Side-chain swaps in a minibinder against a nucleotidyltransferase domain

The target is Polymerase beta nucleotidyltransferase domain-containing protein.

Target sequence: MSLPDKNRFGLTARDMQTLREIFDQYPEVKTVVVFGSRAKGTFAAGSDIDLAIMDRLKSEDVIRRIKSALDDSTLPYFVDLVGYHFLQDAAFKEHIDRVGVDLFCRGN

Starting minibinder: GPEEELEELERDLRRELEEFKEEFRRRFGDKFEEQLEEPERELLQSIQSFLATYARDAAAGNETPEERKEKIEKAKYYFGKAMANSMEDVAALQ

Predicted complex (target, then binder):
């Protein structure tokens, strides 16, 4: 028969669960968007996952901890994780604003 | 140099893919050979993506030999995860 279906980002349900489980350990992170090739649907097999945390965070420490957890997980992709409000490049922020697609959006 | 490194990376990843196919056959038997087609195709596409990325970055000429070596080990690391996940995905169909 067939392998597990992949969503619009090219990710399986297991991939999404891994992401969700790791991000859920950080209550201050409520909105994460996909940008880059996976948001645009132009990704290649094996492409990185480009993610932005849209929440205002007290420090970048949370970002470093999440990146480490993702790298140690079963997720077979590198995750390029940034904090939106720490970015200084206006063009980069504009790109995320224009193409960003919600990966997770949790209520309070 | 980068060209030799690229050839070695391709050989290494293709060898790992062949080992995956042997493990698949050992675990699931010859009657599941059709079930190998999709995982093999996807894993080959991943190999091609890693090689294309390496070649593009090497052609830009901005990397040290140490940075290139680190990228090679990273590619192998994520490829290993992709193969393990593919094996588990097929197992779940049983």
């Amino acid at each position: 028969m067939s392998l597990p279906d992949k969503n619009r980002f090219g990710l399986t349900a297991r991939d999404m669960q891994t992401l969700r489980e790791i991000f859920d350990q950080y209550p201050e992170v409520k909105t994460v968007v996909v940008f880059g090739s996976r948001a645009k649907g132009t990704f290649a097999a094996g492409s990185d996952i480009d993610l932005a945390i849209m929440d205002r965070l007290k420090s970048e420490d949370v970002i470093r901890r999440i990146k480490s957890a993702l790298d140690d997980s079963t997720l077979p992709y590198f995750v390029d994780l940034v904090g939106y409000h720490f970015l200084q490049d206006a063009a980069f922020k504009e790109h995320i604003d224009r193409v960003g697609v919600d990966l997770f959006c949790r209520g309070n | 140099g980068p060209e030799e490194e690229l050839e070695e990376l391709e050989r290494d990843l293709r060898r790992e893919l062949e080992e995956f196919k042997e493990e698949f056959r050992r675990r699931f038997g010859d009657k599941f050979e059709e079930q190998l087609e999709e995982p093999e195709r996807e894993l080959l596409q991943s190999i091609q993506s890693f090689l294309a990325t390496y070649a593009r970055d090497a052609a830009a000429g901005n990397e040290t030999p140490e940075e290139r070596k680190e990228k090679i080990e990273k590619a192998k690391y994520y490829f290993g995860k992709a193969m393990a996940n593919s094996m588990e995905d097929v197992a779940a169909l049983q």

All structures and effects on binding below are computed from a predicted interface, not measured.

Problem 1. In the binder's second helix, Q35 hydrogen-bonds to the backbone of target M1, and S46 grazes target A45 and G46. How does Q35S/S46T compare with the start?

Solution. The modelled interface improves, and this mutant becomes the incumbent, the design on which further swaps are made. S35 only brushes M1, T46 keeps its light contacts, and binder E38 gains a hydrogen bond to the backbone of target L3. That bond may help, but neither swap can be credited alone.

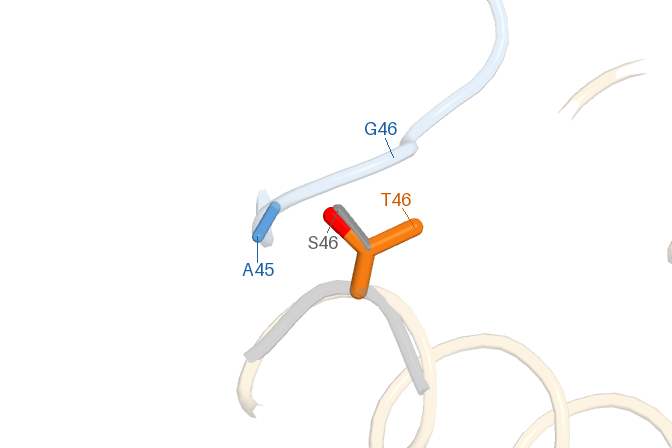
S46T beside target A45 and G46, with the old side chain gray, the new one orange and target residues blue. Each close-up shows one of several predicted models, with close polar atoms joined by dashes; a bond that most other predictions lack is treated as absent in the text.

Problem 2. Binder N85, in the third helix, rests on target R14, makes a backbone hydrogen bond with it, and also bonds to the backbone of target T74. What does N85F do?

Solution. Predicted affinity decreases sharply, and no reliable binding position emerges. A phenyl ring cannot replace the amide's hydrogen bonding and may be too bulky here.

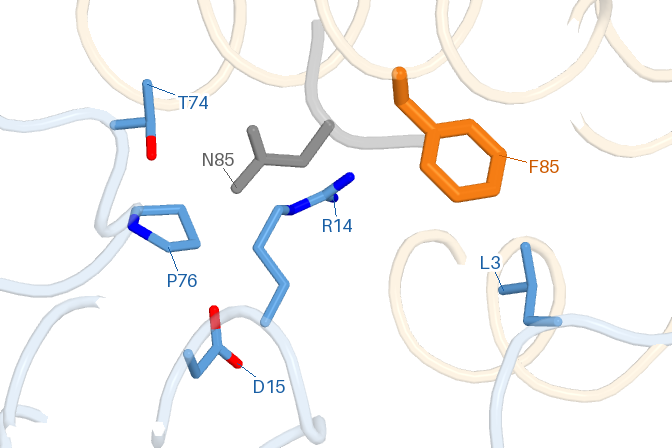
N85F laid onto the incumbent's pose, near target R14, T74 and P76.

Problem 3. Binder D89, one turn further along, lies against target P4 and forms a salt bridge with target R14. How does D89F fare?

Solution. It is a far poorer predicted binder, with an uncertain placement. Losing the negative partner for R14 is a likely cause.

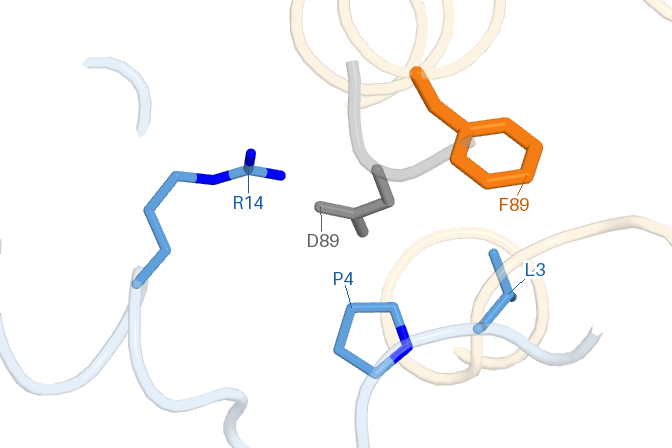
D89F overlaid on the incumbent's pose, with target L3, P4 and R14.

Problem 4. Binder Q45, in the second helix, skims target A45, while binder K74, in the third, leans on target F78. What follows from Q45V/K74W?

Solution. The mutant comes out far behind in the prediction. It has no dependable pose, so contacts cannot show which swap is responsible.

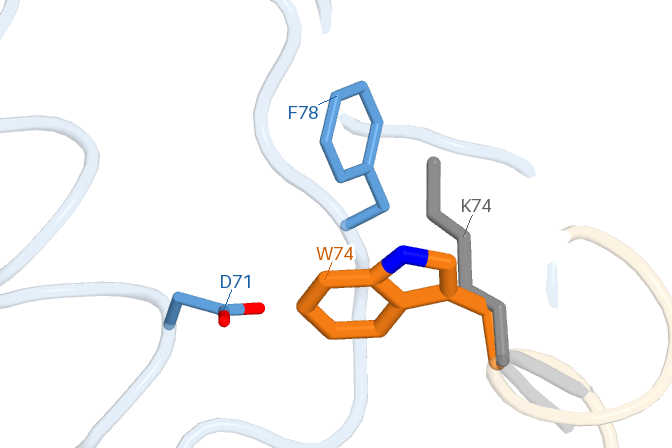
K74W placed on the incumbent's pose, beside target D71 and F78.

Problem 5. Binder S49, in the second helix, hydrogen-bonds to the backbone of target A45. What is the effect of S49W?

Solution. The modelled interface deteriorates. Tryptophan covers target A44, G46 and S47 but gives up the hydrogen bond. This loop of small residues seems to favor a small polar partner for its backbone over a broad ring.

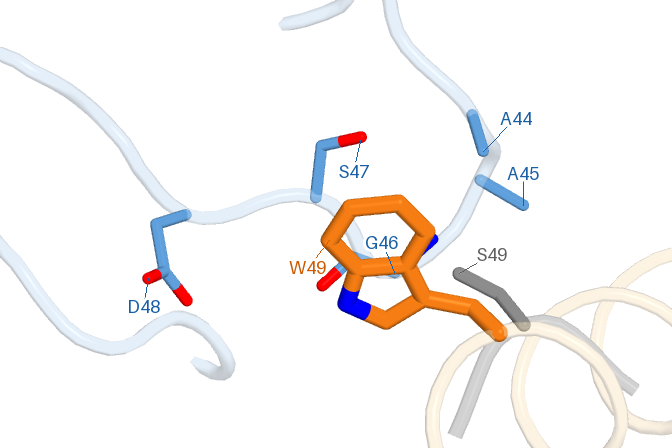
S49W beside the target loop from A44 to D48.

Problem 6. Binder Y78, in the third helix, hydrogen-bonds to target D71 and nestles against target P76, Y77 and F78. Binder K74 also meets F78. How does K74Y/Y78L compare?

Solution. Predicted affinity decreases greatly, and the binder cannot be placed with confidence. Leucine lacks tyrosine's ring and hydroxyl, which may matter, but the swap at 74 could also contribute.

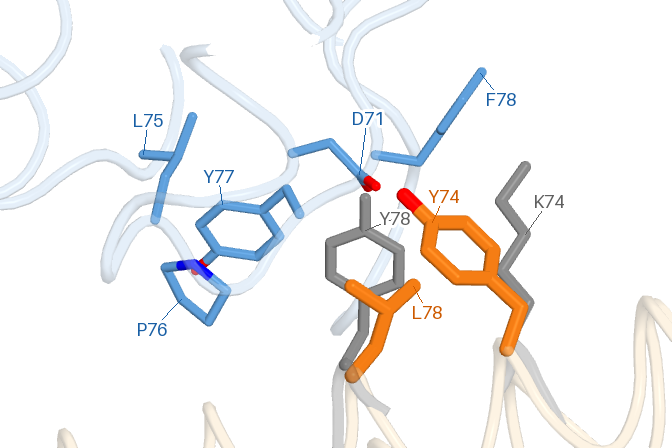
K74Y/Y78L laid onto the incumbent's pose, with target D71, P76, Y77 and F78.

Problem 7. What happens when Y78R alone replaces that binder tyrosine, with its bond to target D71 and its packing along the target loop?

Solution. The modelled interface deteriorates badly. Arginine still reaches target P76 and Y77 but loses D71 and F78. The pose shifts, and binder E38, S49 and K81 lose hydrogen bonds to the target backbone, although K81 gains contact with target T74 and binder N85 gains a bond to target R14. The flat phenol probably seats the binder in a way that a flexible, charged chain cannot.

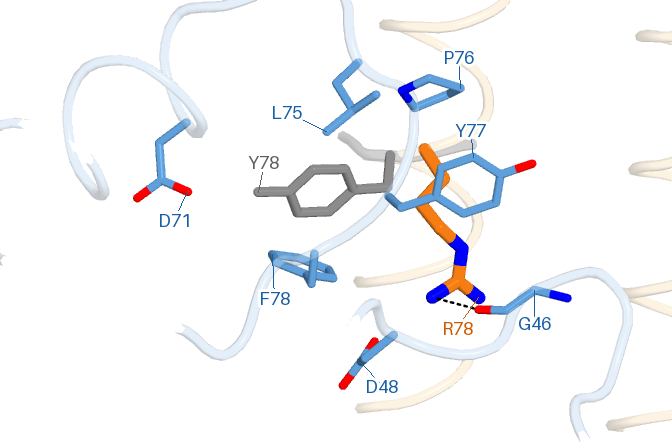
Y78R among target D48, D71, P76, Y77 and F78.

Problem 8. K74Y/Y78H puts new rings at two binder positions that touch target F78, the second also bonding to target D71. Where does it land?

Solution. It comes out far behind in the prediction, without a trustworthy pose. Histidine may be too short to do tyrosine's job, though its effect cannot be separated from that of K74Y.

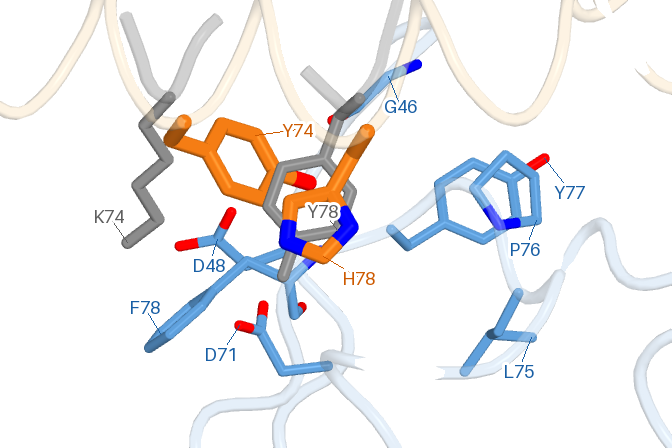
K74Y/Y78H overlaid on the incumbent's pose, near target D71, P76, Y77 and F78.

Problem 9. Binder S35, in the second helix, makes only glancing contact with target M1. What does S35F do?

Solution. Predicted affinity is essentially unchanged, so the incumbent keeps serine. The ring settles on M1, and binder N85 picks up target P76. Chain ends are often mobile, which may be why covering this one adds little.

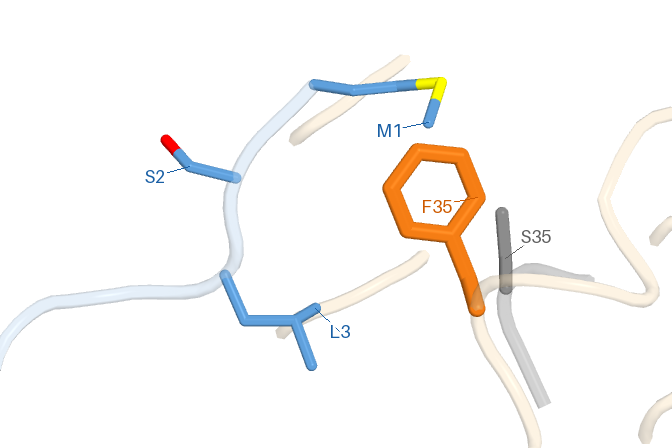
S35F next to target M1, S2 and L3.

Problem 10. Binder Y78 engages target D71 and P76 through F78, and binder N85 engages target R14 and T74. How does Y78M/N85E fare?

Solution. It is a much poorer predicted binder, and its position is unresolved. Both swaps remove a side-chain hydrogen-bond donor, so either could be to blame.

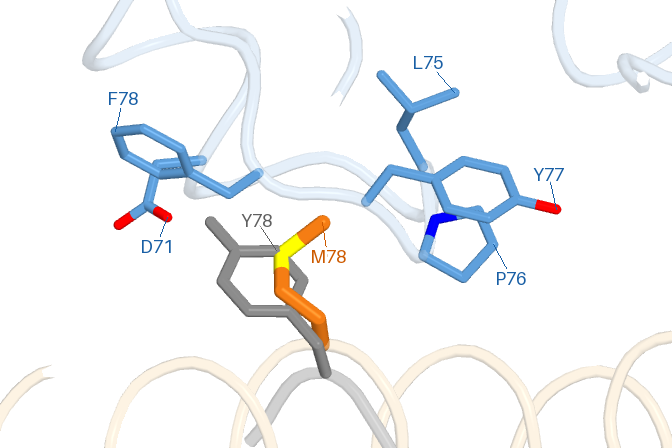
Y78M placed on the incumbent's pose, with target D71, P76, Y77 and F78.

Problem 11. Binder F50, in the second helix, just reaches target G46, while binder N85 sits at target R14 and T74. What comes of F50A/N85E?

Solution. The modelled interface deteriorates severely, leaving no credible pose. Lost bulk at 50, new charge at 85, or both could account for it.

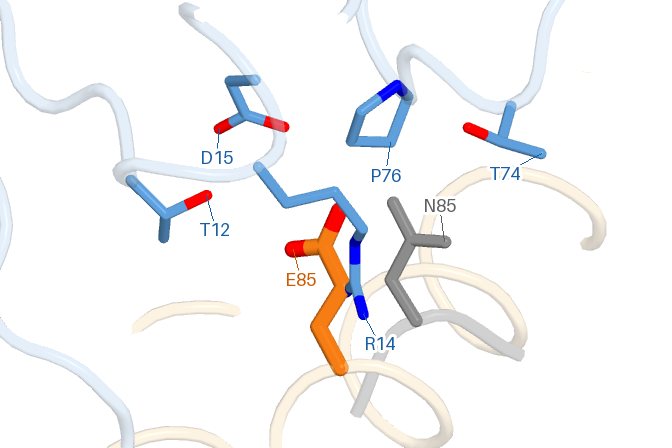
N85E laid onto the incumbent's pose, near target R14, D15 and T74.

Problem 12. Binder K74 lies against target F78. What does K74W do by itself?

Solution. Predicted affinity decreases steeply, again with no reliable placement. This swap is therefore enough to explain the result for Q45V/K74W. A slender lysine may fit beside F78 where a rigid ring cannot, which is also consistent with both K74Y mutants.

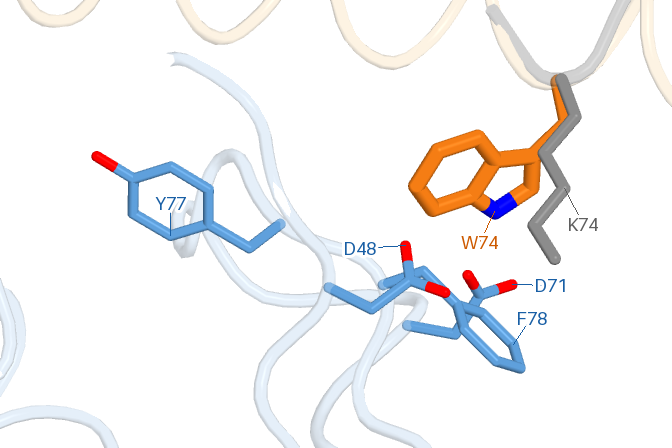
K74W overlaid on the incumbent's pose, among target D48, D71, Y77 and F78.

Problem 13. Binder P39, within the second helix, contacts target L3. How does P39I compare?

Solution. It comes out ahead in the prediction and becomes the incumbent. Isoleucine still contacts L3, binder K81 gains packing against target T74, and binder E38 loses its bond to the L3 backbone. The contacts do not clearly explain the gain, but isoleucine may offer leucine a better hydrophobic partner while relieving proline's strain on the helix.

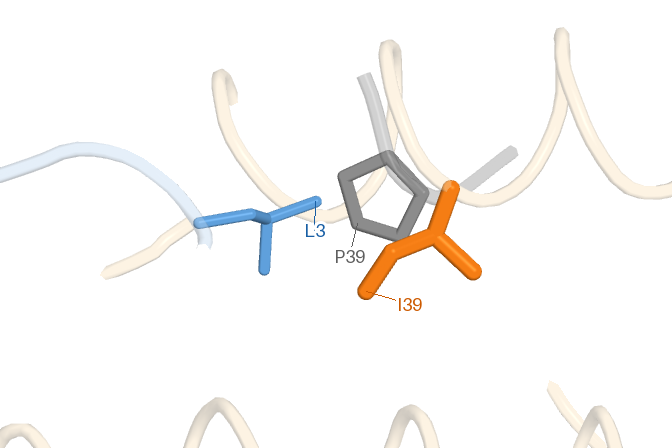
P39I beside target L3.

Problem 14. In this incumbent, binder F50 rests on target G46. What is the effect of F50L?

Solution. The mutant is a poorer predicted binder and is set aside. Leucine keeps no consistent contact with the target, suggesting that the ring's longer reach is needed to meet the glycine.

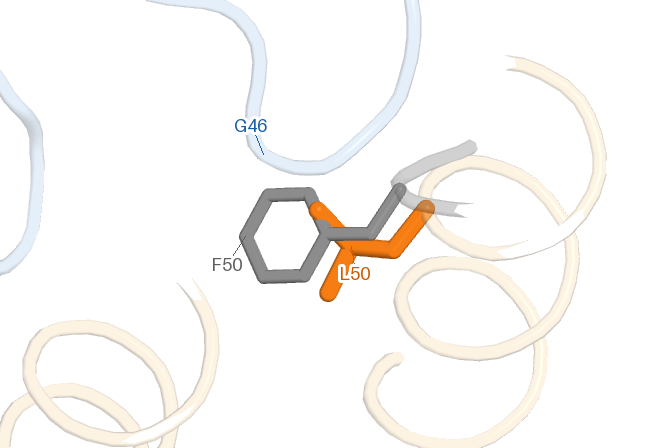
F50L with target G46.

Problem 15. The binder's own Y77, in the third helix, hydrogen-bonds to the backbone of target D71. What does Y77K do?

Solution. Predicted affinity increases, and the swap is carried forward. Lysine keeps that bond, lies along D71 and forms salt bridges with target D71 and D72. Binder Q45, T46 and S49 gain packing at target A45 and G46, while binder N85 loses its backbone bond with target R14. A positive charge facing neighboring acids is the likely benefit.

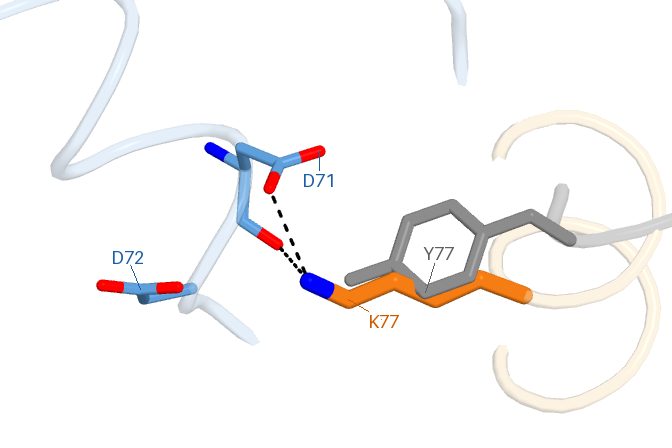
Y77K beside target D71 and D72.

Problem 16. Binder N85 still touches target R14 and bonds to the backbone of target T74. How does N85E fare alone?

Solution. It comes out far behind in the prediction. Glutamate gains a salt bridge and a backbone bond with R14 and touches target P76, but it loses the T74 bond and sits close to target D15. Binder Q45, S49 and F50 lose packing too. Repulsion from D15 and the missing bond probably outweigh the salt bridge.

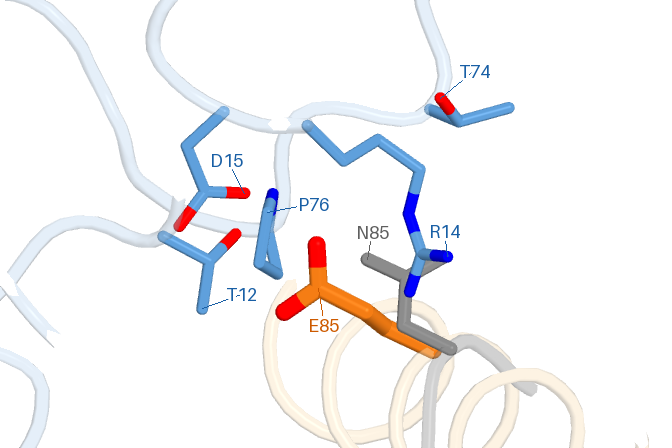
N85E among target R14, D15, T74 and P76.

The best design of the series carries Q35S/P39I/S46T/Y77K. It is a far better predicted binder than the start, with a confidently modelled interface.

Final sequence: GPEEELEELERDLRRELEEFKEEFRRRFGDKFEESLEEIERELLQTIQSFLATYARDAAAGNETPEERKEKIEKAKKYFGKAMANSMEDVAALQ

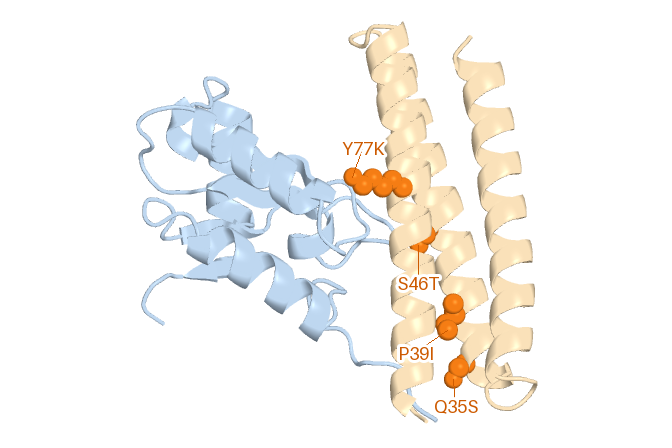
The whole final complex, with the target pale blue, the binder pale orange and side chains that differ from the start as orange spheres.

The predictions favor a binder whose third helix grips the target from D71 to F78. On the binder, that means tyrosine at 78 for packing and hydrogen bonding, a slim lysine at 74 beside target F78, and lysine at 77 facing target D71 and D72. Binder K81, never varied, bonds to the backbone of the same stretch. Around target R14, the binder does best with a neutral amide at 85 and an acid at 89.

On the binder's second helix, the predictions favor hydrophobic isoleucine at 39 against target L3, with a small hydroxyl at 49 and phenylalanine at 50 near target A45 and G46. Binder S35 and T46 are supported only as a pair, and a ring at 35 adds no clear benefit. The binder changes to avoid are bulky rings at 49, 74, 85 or 89, a negative charge at 85, a smaller side chain at 50, and loss of the tyrosine at 78.